Mutating a minibinder against the proteic killer suppression protein

The binder covered a broad surface of the proteic killer suppression protein from Candidatus Thermokryptus mobilis, taking in exposed strand edges, the hydrophobic side chains along them, and a largely nonpolar patch on neighbouring helices. All structures and binding changes described here were computed, and none was measured in a laboratory.

Target sequence: MKNWDEKKVLHLMKGSKKYITILPYSEFKKMERMVLRGMKVDKRKYDVRFKEELLVDLLSCFKGDVAKMAGFIERVNLLRDEPYPNGCEKLEGEIYKILIDDLFLFYRVDEKLRLITVVLVEVAG

Starting binder, 92 residues: QSVIVRFLPNGTIQIERPGYPYAVTINLKDFNMKEENYEKLIEKIERLIELIKNGELTEEEAKETLKEFAEILAELIEDGEDEVKSEDELRQ

Modelled complex:
Amino acid sequence: MKNWDEKKVLHLMKGSKKYITILPYSEFKKMERMVLRGMKVDKRKYDVRFKEELLVDLLSCFKGDVAKMAGFIERVNLLRDEPYPNGCEKLEGEIYKILIDDLFLFYRVDEKLRLITVVLVEVAG
Amino acid sequence: QSVIVRFLPNGTIQIERPGYPYAVTINLKDFNMKEENYEKLIEKIERLIELIKNGELTEEEAKETLKEFAEILAELIEDGEDEVKSEDELRQ
Repeated sequence: MKNWDEKKVLHLMKGSKKYITILPYSEFKKMERMVLRGMKVDKRKYDVRFKEELLVDLLSCFKGDVAKMAGFIERVNLLRDEPYPNGCEKLEGEIYKILIDDLFLFYRVDEKLRLITVVLVEVAG
Repeated sequence: QSVIVRFLPNGTIQIERPGYPYAVTINLKDFNMKEENYEKLIEKIERLIELIKNGELTEEEAKETLKEFAEILAELIEDGEDEVKSEDELRQ
């Protein structure tokens, strides 16, 4: 009936909608590549990652305002195309600072890996 | 401490740890949330990250974690049955 690989892909569903999926890492990478191809198709684009320590704090900043969070995330993802937009400020080391919406975003750029790591987010003002 | 977090414009959060056999995606799109229930959701996401970070996410822990999420989501999202399904069950 089932093999052990099938048991590793688990979906939490409500109706036909998937909310949470836990899956093998190899399947995750396949899915990521296929699902995000329209968003991340060019190897010249940067990958944008957040330090894990920021996830809870970031989600907490929006207090359930999913529309505000989605707008913020959309603007952060523009760094994939342009890591040094107008208004960014270079700080010590490889750290850059930019204001997005009402939050200061601090990020590191690794040009060799084409990787942007968000290391800190602060409420402005 | 190698957990990677990505936020996608479509409302998906991706949590992975290179070298670890499992990864997680979470779709927060379409949540209508009371602030209290949002905090509970955040706590469960934090626990899931810790399980991945510490290498403790087994199939049993995954199912238990998803059941806990289901309880929270039942309070947040109106109609529809909360179900944990394998990929093969979905492809029926």

Each mutant was made from the working design, meaning the best binder so far, and compared with it. Mutations always refer to the binder.

1. Y38F yielded a binder predicted to grip the target about as firmly as the starting design, which was retained. Tyrosine in the binder's first helix lay against target L59, K63 and G64 and hydrogen-bonded to the L59 backbone. Phenylalanine kept the packing without that bond, suggesting that the hydroxyl contributed little.

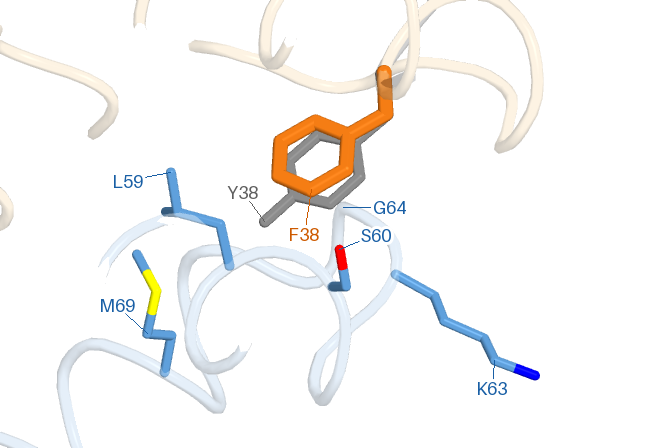
Y38F is shown with the old side chain in gray, the new one in orange and target residues, including L59, K63 and G64, in blue. Throughout, dashed lines are the polar contacts of just the one model drawn; the description keeps to bonds found in a majority of the models.

2. When the binder took on A23P, its predicted engagement was severely impaired. Alanine in the third strand paired with the backbone of target L23 and touched target F28. The mutant could not be placed reliably. Proline lacks an amide hydrogen and restricts the backbone, so it probably disrupted the strand pairing.

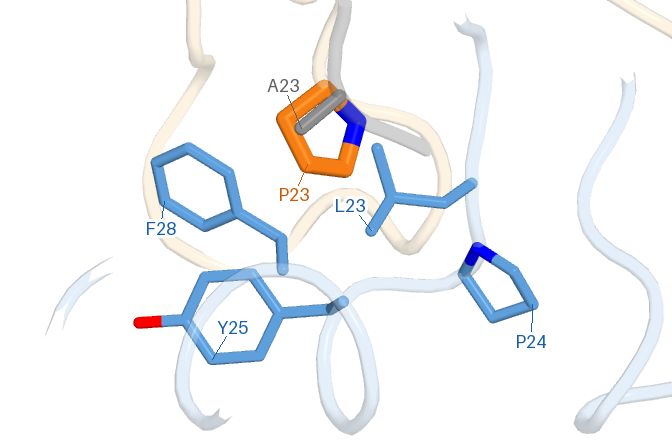
A23P is shown beside target L23, P24, Y25 and F28.

3. What G11L did to modelled binding was strengthen it. The loop glycine had made no lasting contact, whereas leucine reached target V66, M69, A70 and I73. Covering this nonpolar helical patch with an aliphatic side chain plausibly explained the gain. The mutant became the working design.

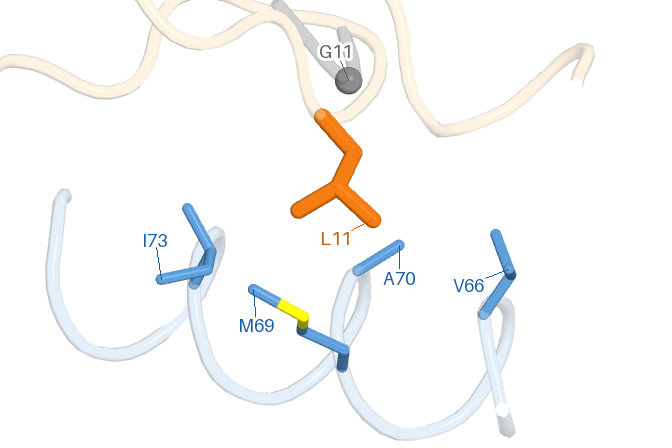
G11L is shown with target V66, M69, A70 and I73.

4. The P18Q mutant was computed to bind less strongly than the working design. Both proline and glutamine in this loop only grazed target Y25, so direct contacts did not explain the loss. Nearby, binder Y22 left target I22 and P24, hinting that proline had helped shape the loop.

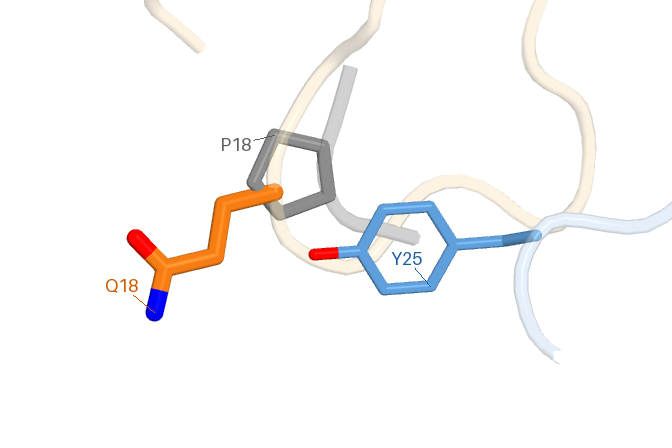
P18Q is shown near target Y25.

5. Engagement by the R6W mutant waned in the prediction. Arginine in the first strand formed salt bridges with target E32 and D47, despite sitting near the positive target R49. Tryptophan lay against target D47, V48 and R49, but this packing apparently could not replace the charge pairing.

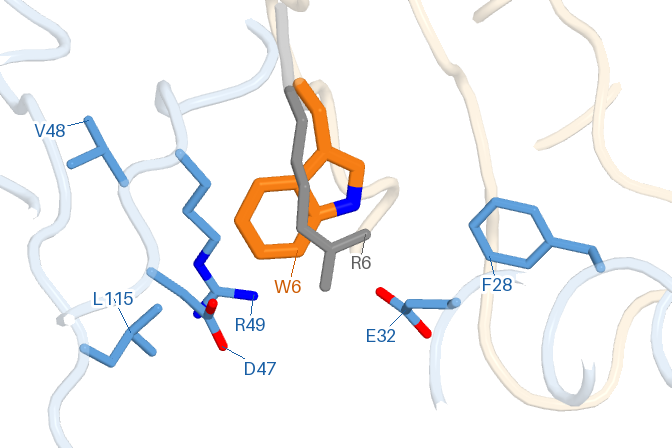
R6W is shown with target E32, D47, V48 and R49.

6. L11Y+Y22L+K67I gave a binder expected to hold the target less firmly. Tyrosine at position 11 kept target V66 and A70 and added A67, but lost M69 and I73. Leucine at strand position 22 preserved the earlier contacts, while isoleucine at helix position 67 kept target L10 and lost W4. Poorer coverage of the helical patch may have mattered, though no mutation was tested alone.

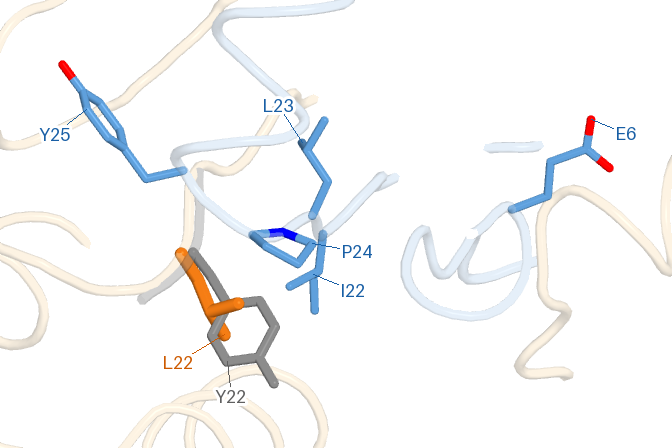
Y22L is shown beside target I22, L23 and P24.

7. With I15T, predicted engagement was greatly impaired, and no dependable binding arrangement emerged. Isoleucine in the second strand had only brushed target L55, too little to explain such a loss. A smaller, polar threonine may have disturbed the binder's own hydrophobic packing.

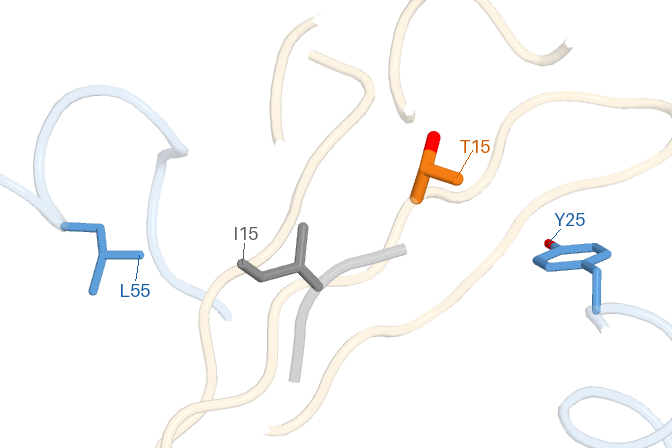
I15T is overlaid on the earlier design's pose, near target Y25 and L55.

8. The computed effect of A70L was to weaken binding. Alanine in the second helix touched target I20, whereas leucine met target L12. Binder I45 and I49 also lost contact with target L55, suggesting that the extra bulk unsettled packing elsewhere.

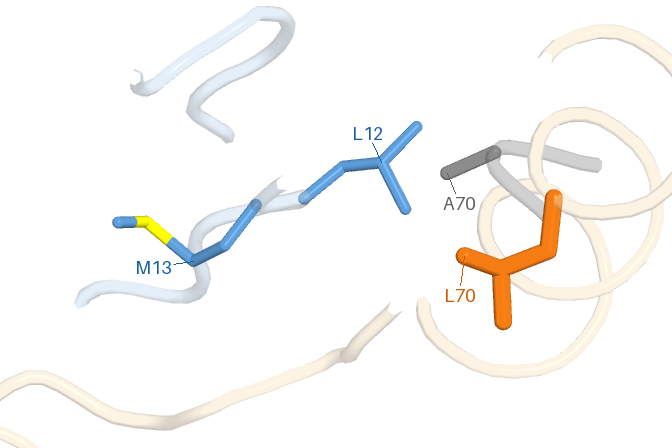
A70L is shown near target L12 and M13, with the old binder overlaid on the new pose.

9. The L66E mutant was predicted to bind less strongly than the working design. Leucine in the second helix rested on target I22, while glutamate met target L10 in a shifted pose. Placing a negative charge among these nonpolar side chains was probably costly.

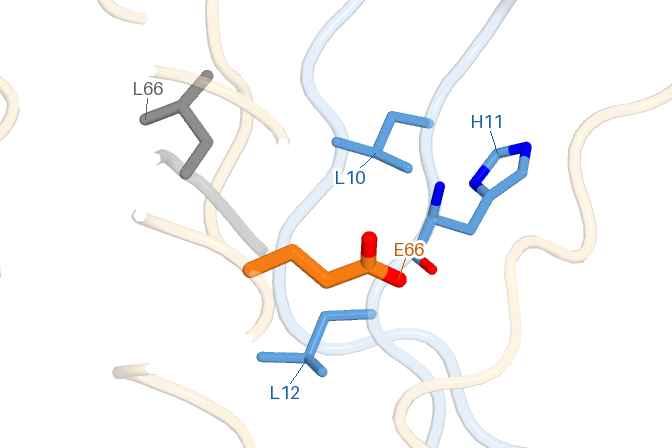
L66E is shown near target L10, H11 and L12, with the old binder overlaid on the new pose.

10. Modelled engagement by the L11G+K67E+V84I mutant declined. Glycine gave up the helical patch, glutamate lost the lysine's contacts with target W4 and L10, and isoleucine in the fourth strand left target W4 and only skimmed H11 and L12. Reversing the beneficial G11L was a likely contributor, although the effects were not separated.

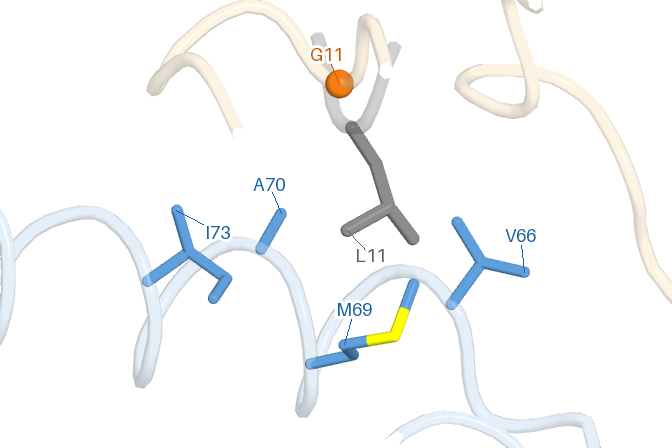
L11G is shown with target V66, M69, A70 and I73.

11. T25I+F31L+K85Y yielded a binder predicted to grip more firmly. Isoleucine in the third strand kept the backbone pairing with target T21 and added nonpolar contacts with target L23 and M31. Loop residue 31 still touched target Y19, while tyrosine at 85 lost the lysine's backbone bond to target H11 and its packing against M13. The isoleucine offered a plausible but unisolated explanation, and all three mutations were carried forward.

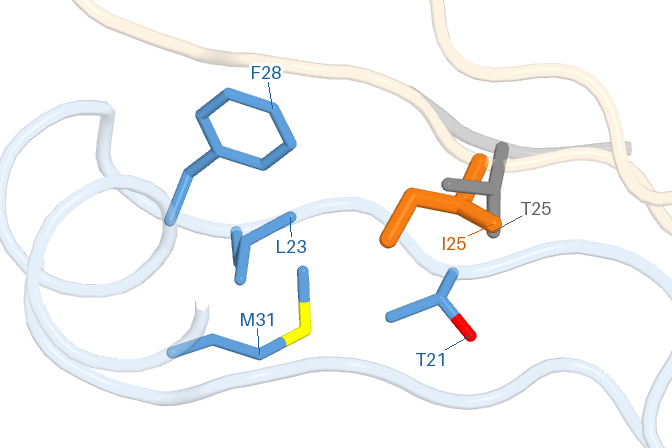
T25I is shown with target T21, L23, F28 and M31.

12. When the binder took on V84E, its predicted engagement was roughly preserved, and the working design stayed as it was. Valine had only grazed target L12, and glutamate found no steady partner. The pose shifted, but this lightly engaged position seemed able to accept a charge.

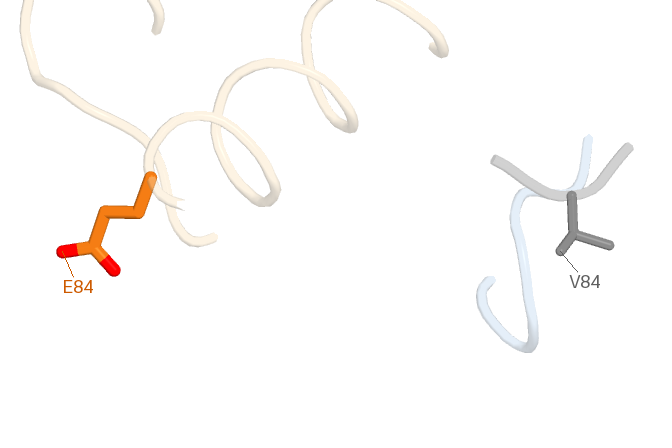
V84E is shown with the old binder overlaid on the new pose.

13. L66Q left computed binding about where it was and was not adopted. Glutamine kept the leucine's contact with target I22 and added hydrogen bonds to the backbones of target L10 and I20. Unlike the glutamate tried earlier, its neutral amide can donate hydrogen bonds, which may have offset the cost of burying a polar group.

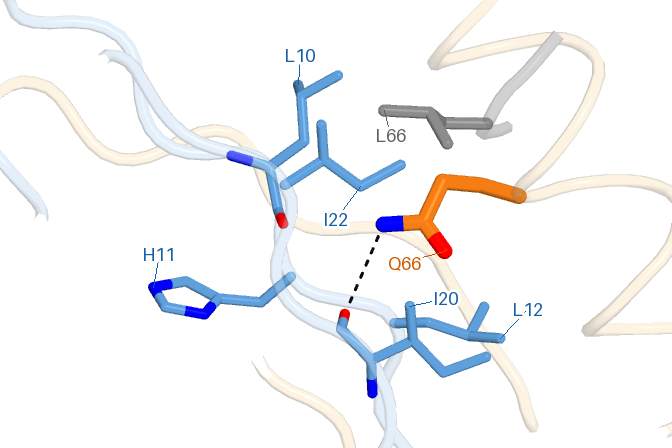
L66Q is shown near target L10, I20 and I22, with the old binder overlaid on the new pose.

14. The F7Y mutant was predicted to bind far less strongly than the working design. Phenylalanine in the first strand sat among target F50, L55, L58, M69 and I73. Tyrosine kept most of these neighbours and hydrogen-bonded to the target L55 backbone, but lost M69, while binder V5 lost its packing against target F50. The hydrophobic pocket apparently accommodated a hydroxyl poorly, even with a bonding partner available.

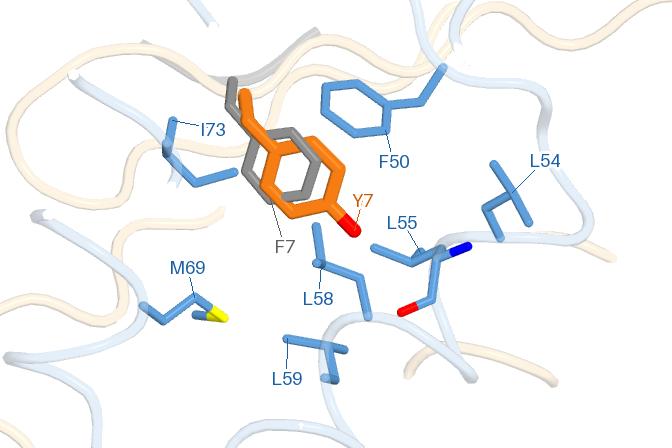
F7Y is shown among target F50, L55, L58, M69 and I73.

15. Engagement by the E71R mutant persisted essentially unchanged in the prediction, so the working design was retained. Glutamate in the second helix had no stable target contact, and arginine scarcely reached target L12. The charge reversal probably lay too far toward the periphery to matter.

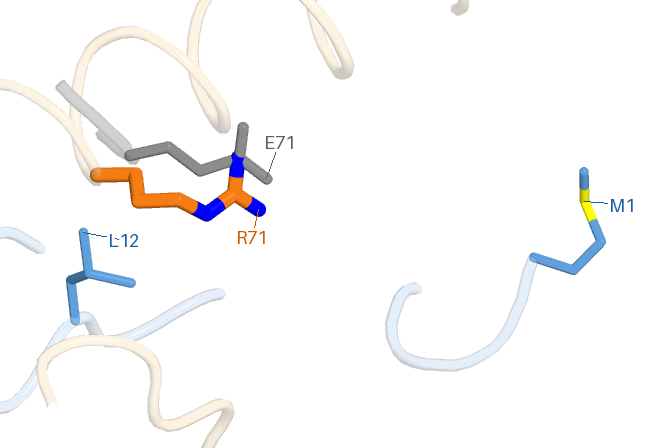
E71R is shown near target M1 and L12.

16. N37T produced a binder expected to hold the target more firmly, and it became the working design. Neither asparagine nor threonine at this first-helix position made a steady target contact. Elsewhere, binder L11 gained target I73, and binder L66 and F69 gained target L12, while other contacts disappeared. The effect was presumably indirect, and the contacts did not reveal its cause.

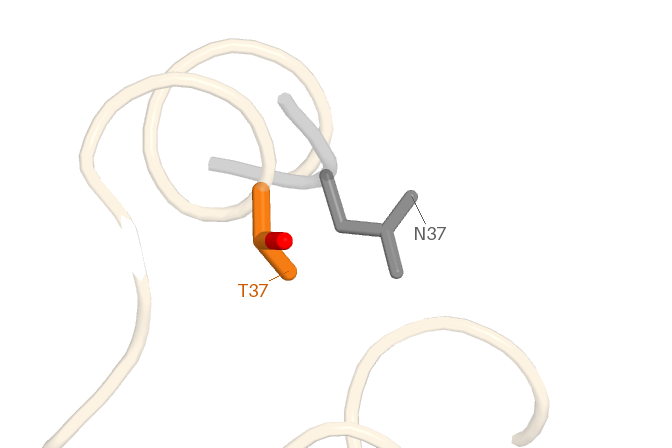
N37T is shown with no target residue close enough to draw.

17. With D88E, modelled engagement was about the same, and the mutation was not kept. Both acidic side chains in the fourth strand formed a salt bridge with target K8, and the longer glutamate also touched target L10. Either length seemed adequate for pairing with a flexible lysine.

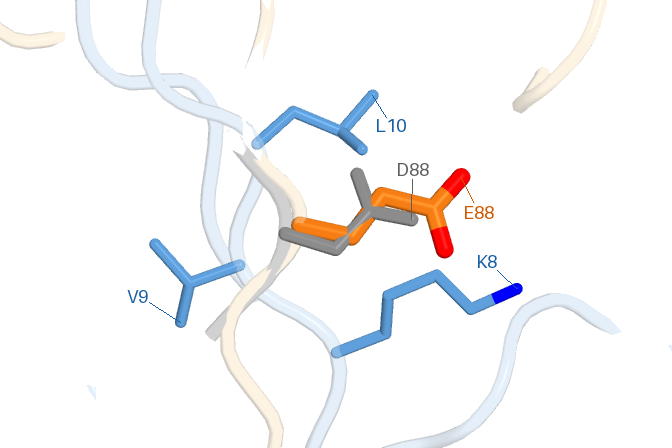
D88E is shown beside target K8, V9 and L10.

18. What K63L did to predicted binding was weaken it. Lysine in the second helix lay against target L10, close to the like-charged target K8. Leucine removed that possible repulsion but hardly reached target I22. The pose shifted, binder V24 and I26 lost target I22 and I20, and binder E59 lost its salt bridge to target K8. Those losses may have outweighed any electrostatic relief.

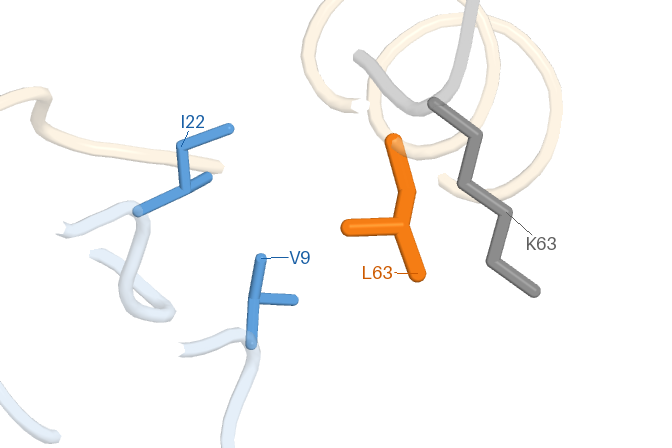
K63L is shown near target V9 and I22, with the old binder overlaid on the new pose.

19. The K29F mutant was computed to bind less strongly than the working design. The loop lysine had lightly brushed target Y19 and V66, whereas phenylalanine settled against target K17. Binder L11 lost target I73 and binder L66 lost target L12, so the new contact may have come at the expense of better hydrophobic packing.

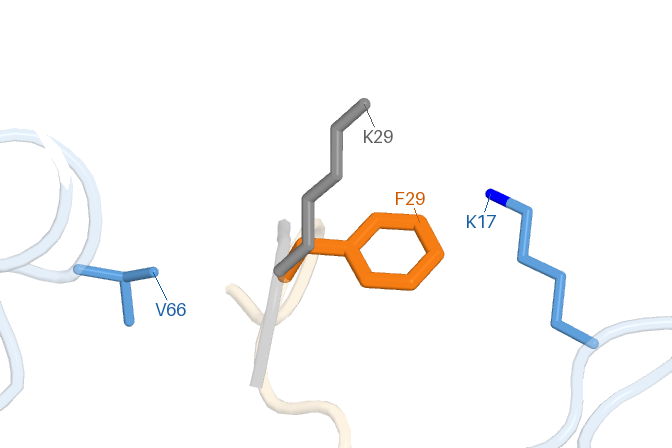
K29F is shown near target K17 and V66.

The best design overall was mutant 16, carrying G11L+T25I+F31L+N37T+K85Y. It was predicted to bind far better than the starting binder, and its interface was modelled with confidence.

Final sequence: QSVIVRFLPNLTIQIERPGYPYAVIINLKDLNMKEETYEKLIEKIERLIELIKNGELTEEEAKETLKEFAEILAELIEDGEDEVYSEDELRQ

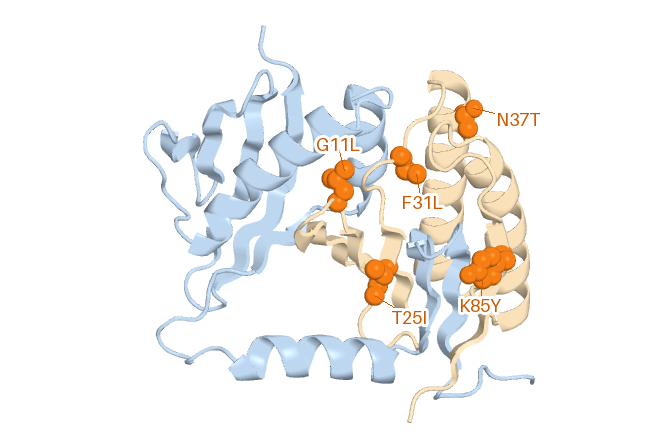
The final complex is shown with the target in pale blue, the binder in pale orange and the side chains that differ from the start as orange spheres.

The predictions favored a binder that paired with the target's strand edges and covered the hydrophobic surfaces beside them. Binder V5 paired with target F50, and binder A23, I25 and N27 with target L23, T21 and Y19. The fourth strand ended up in a shifted register, with binder Y85, E87 and E89 pairing with target M13, H11 and V9. Among binder side chains, the predictions favored phenylalanine at 7 for the nonpolar pocket, leucine at 11 for the helical patch, and arginine at 6 for target E32 and D47. Along the second helix, they preferred lysine at 63, an uncharged leucine or glutamine at 66, and a small alanine at 70. Binder I15, P18, K29 and T37 were also preferred to the alternatives tried, despite making little or no direct contact.

The changes to avoid most, by these predictions, were proline in the paired strand at 23, a hydroxyl on the ring at 7, and polar threonine at 15. A negative charge at 66 and large hydrophobic replacements at 6, 29 and 70 were also disfavored.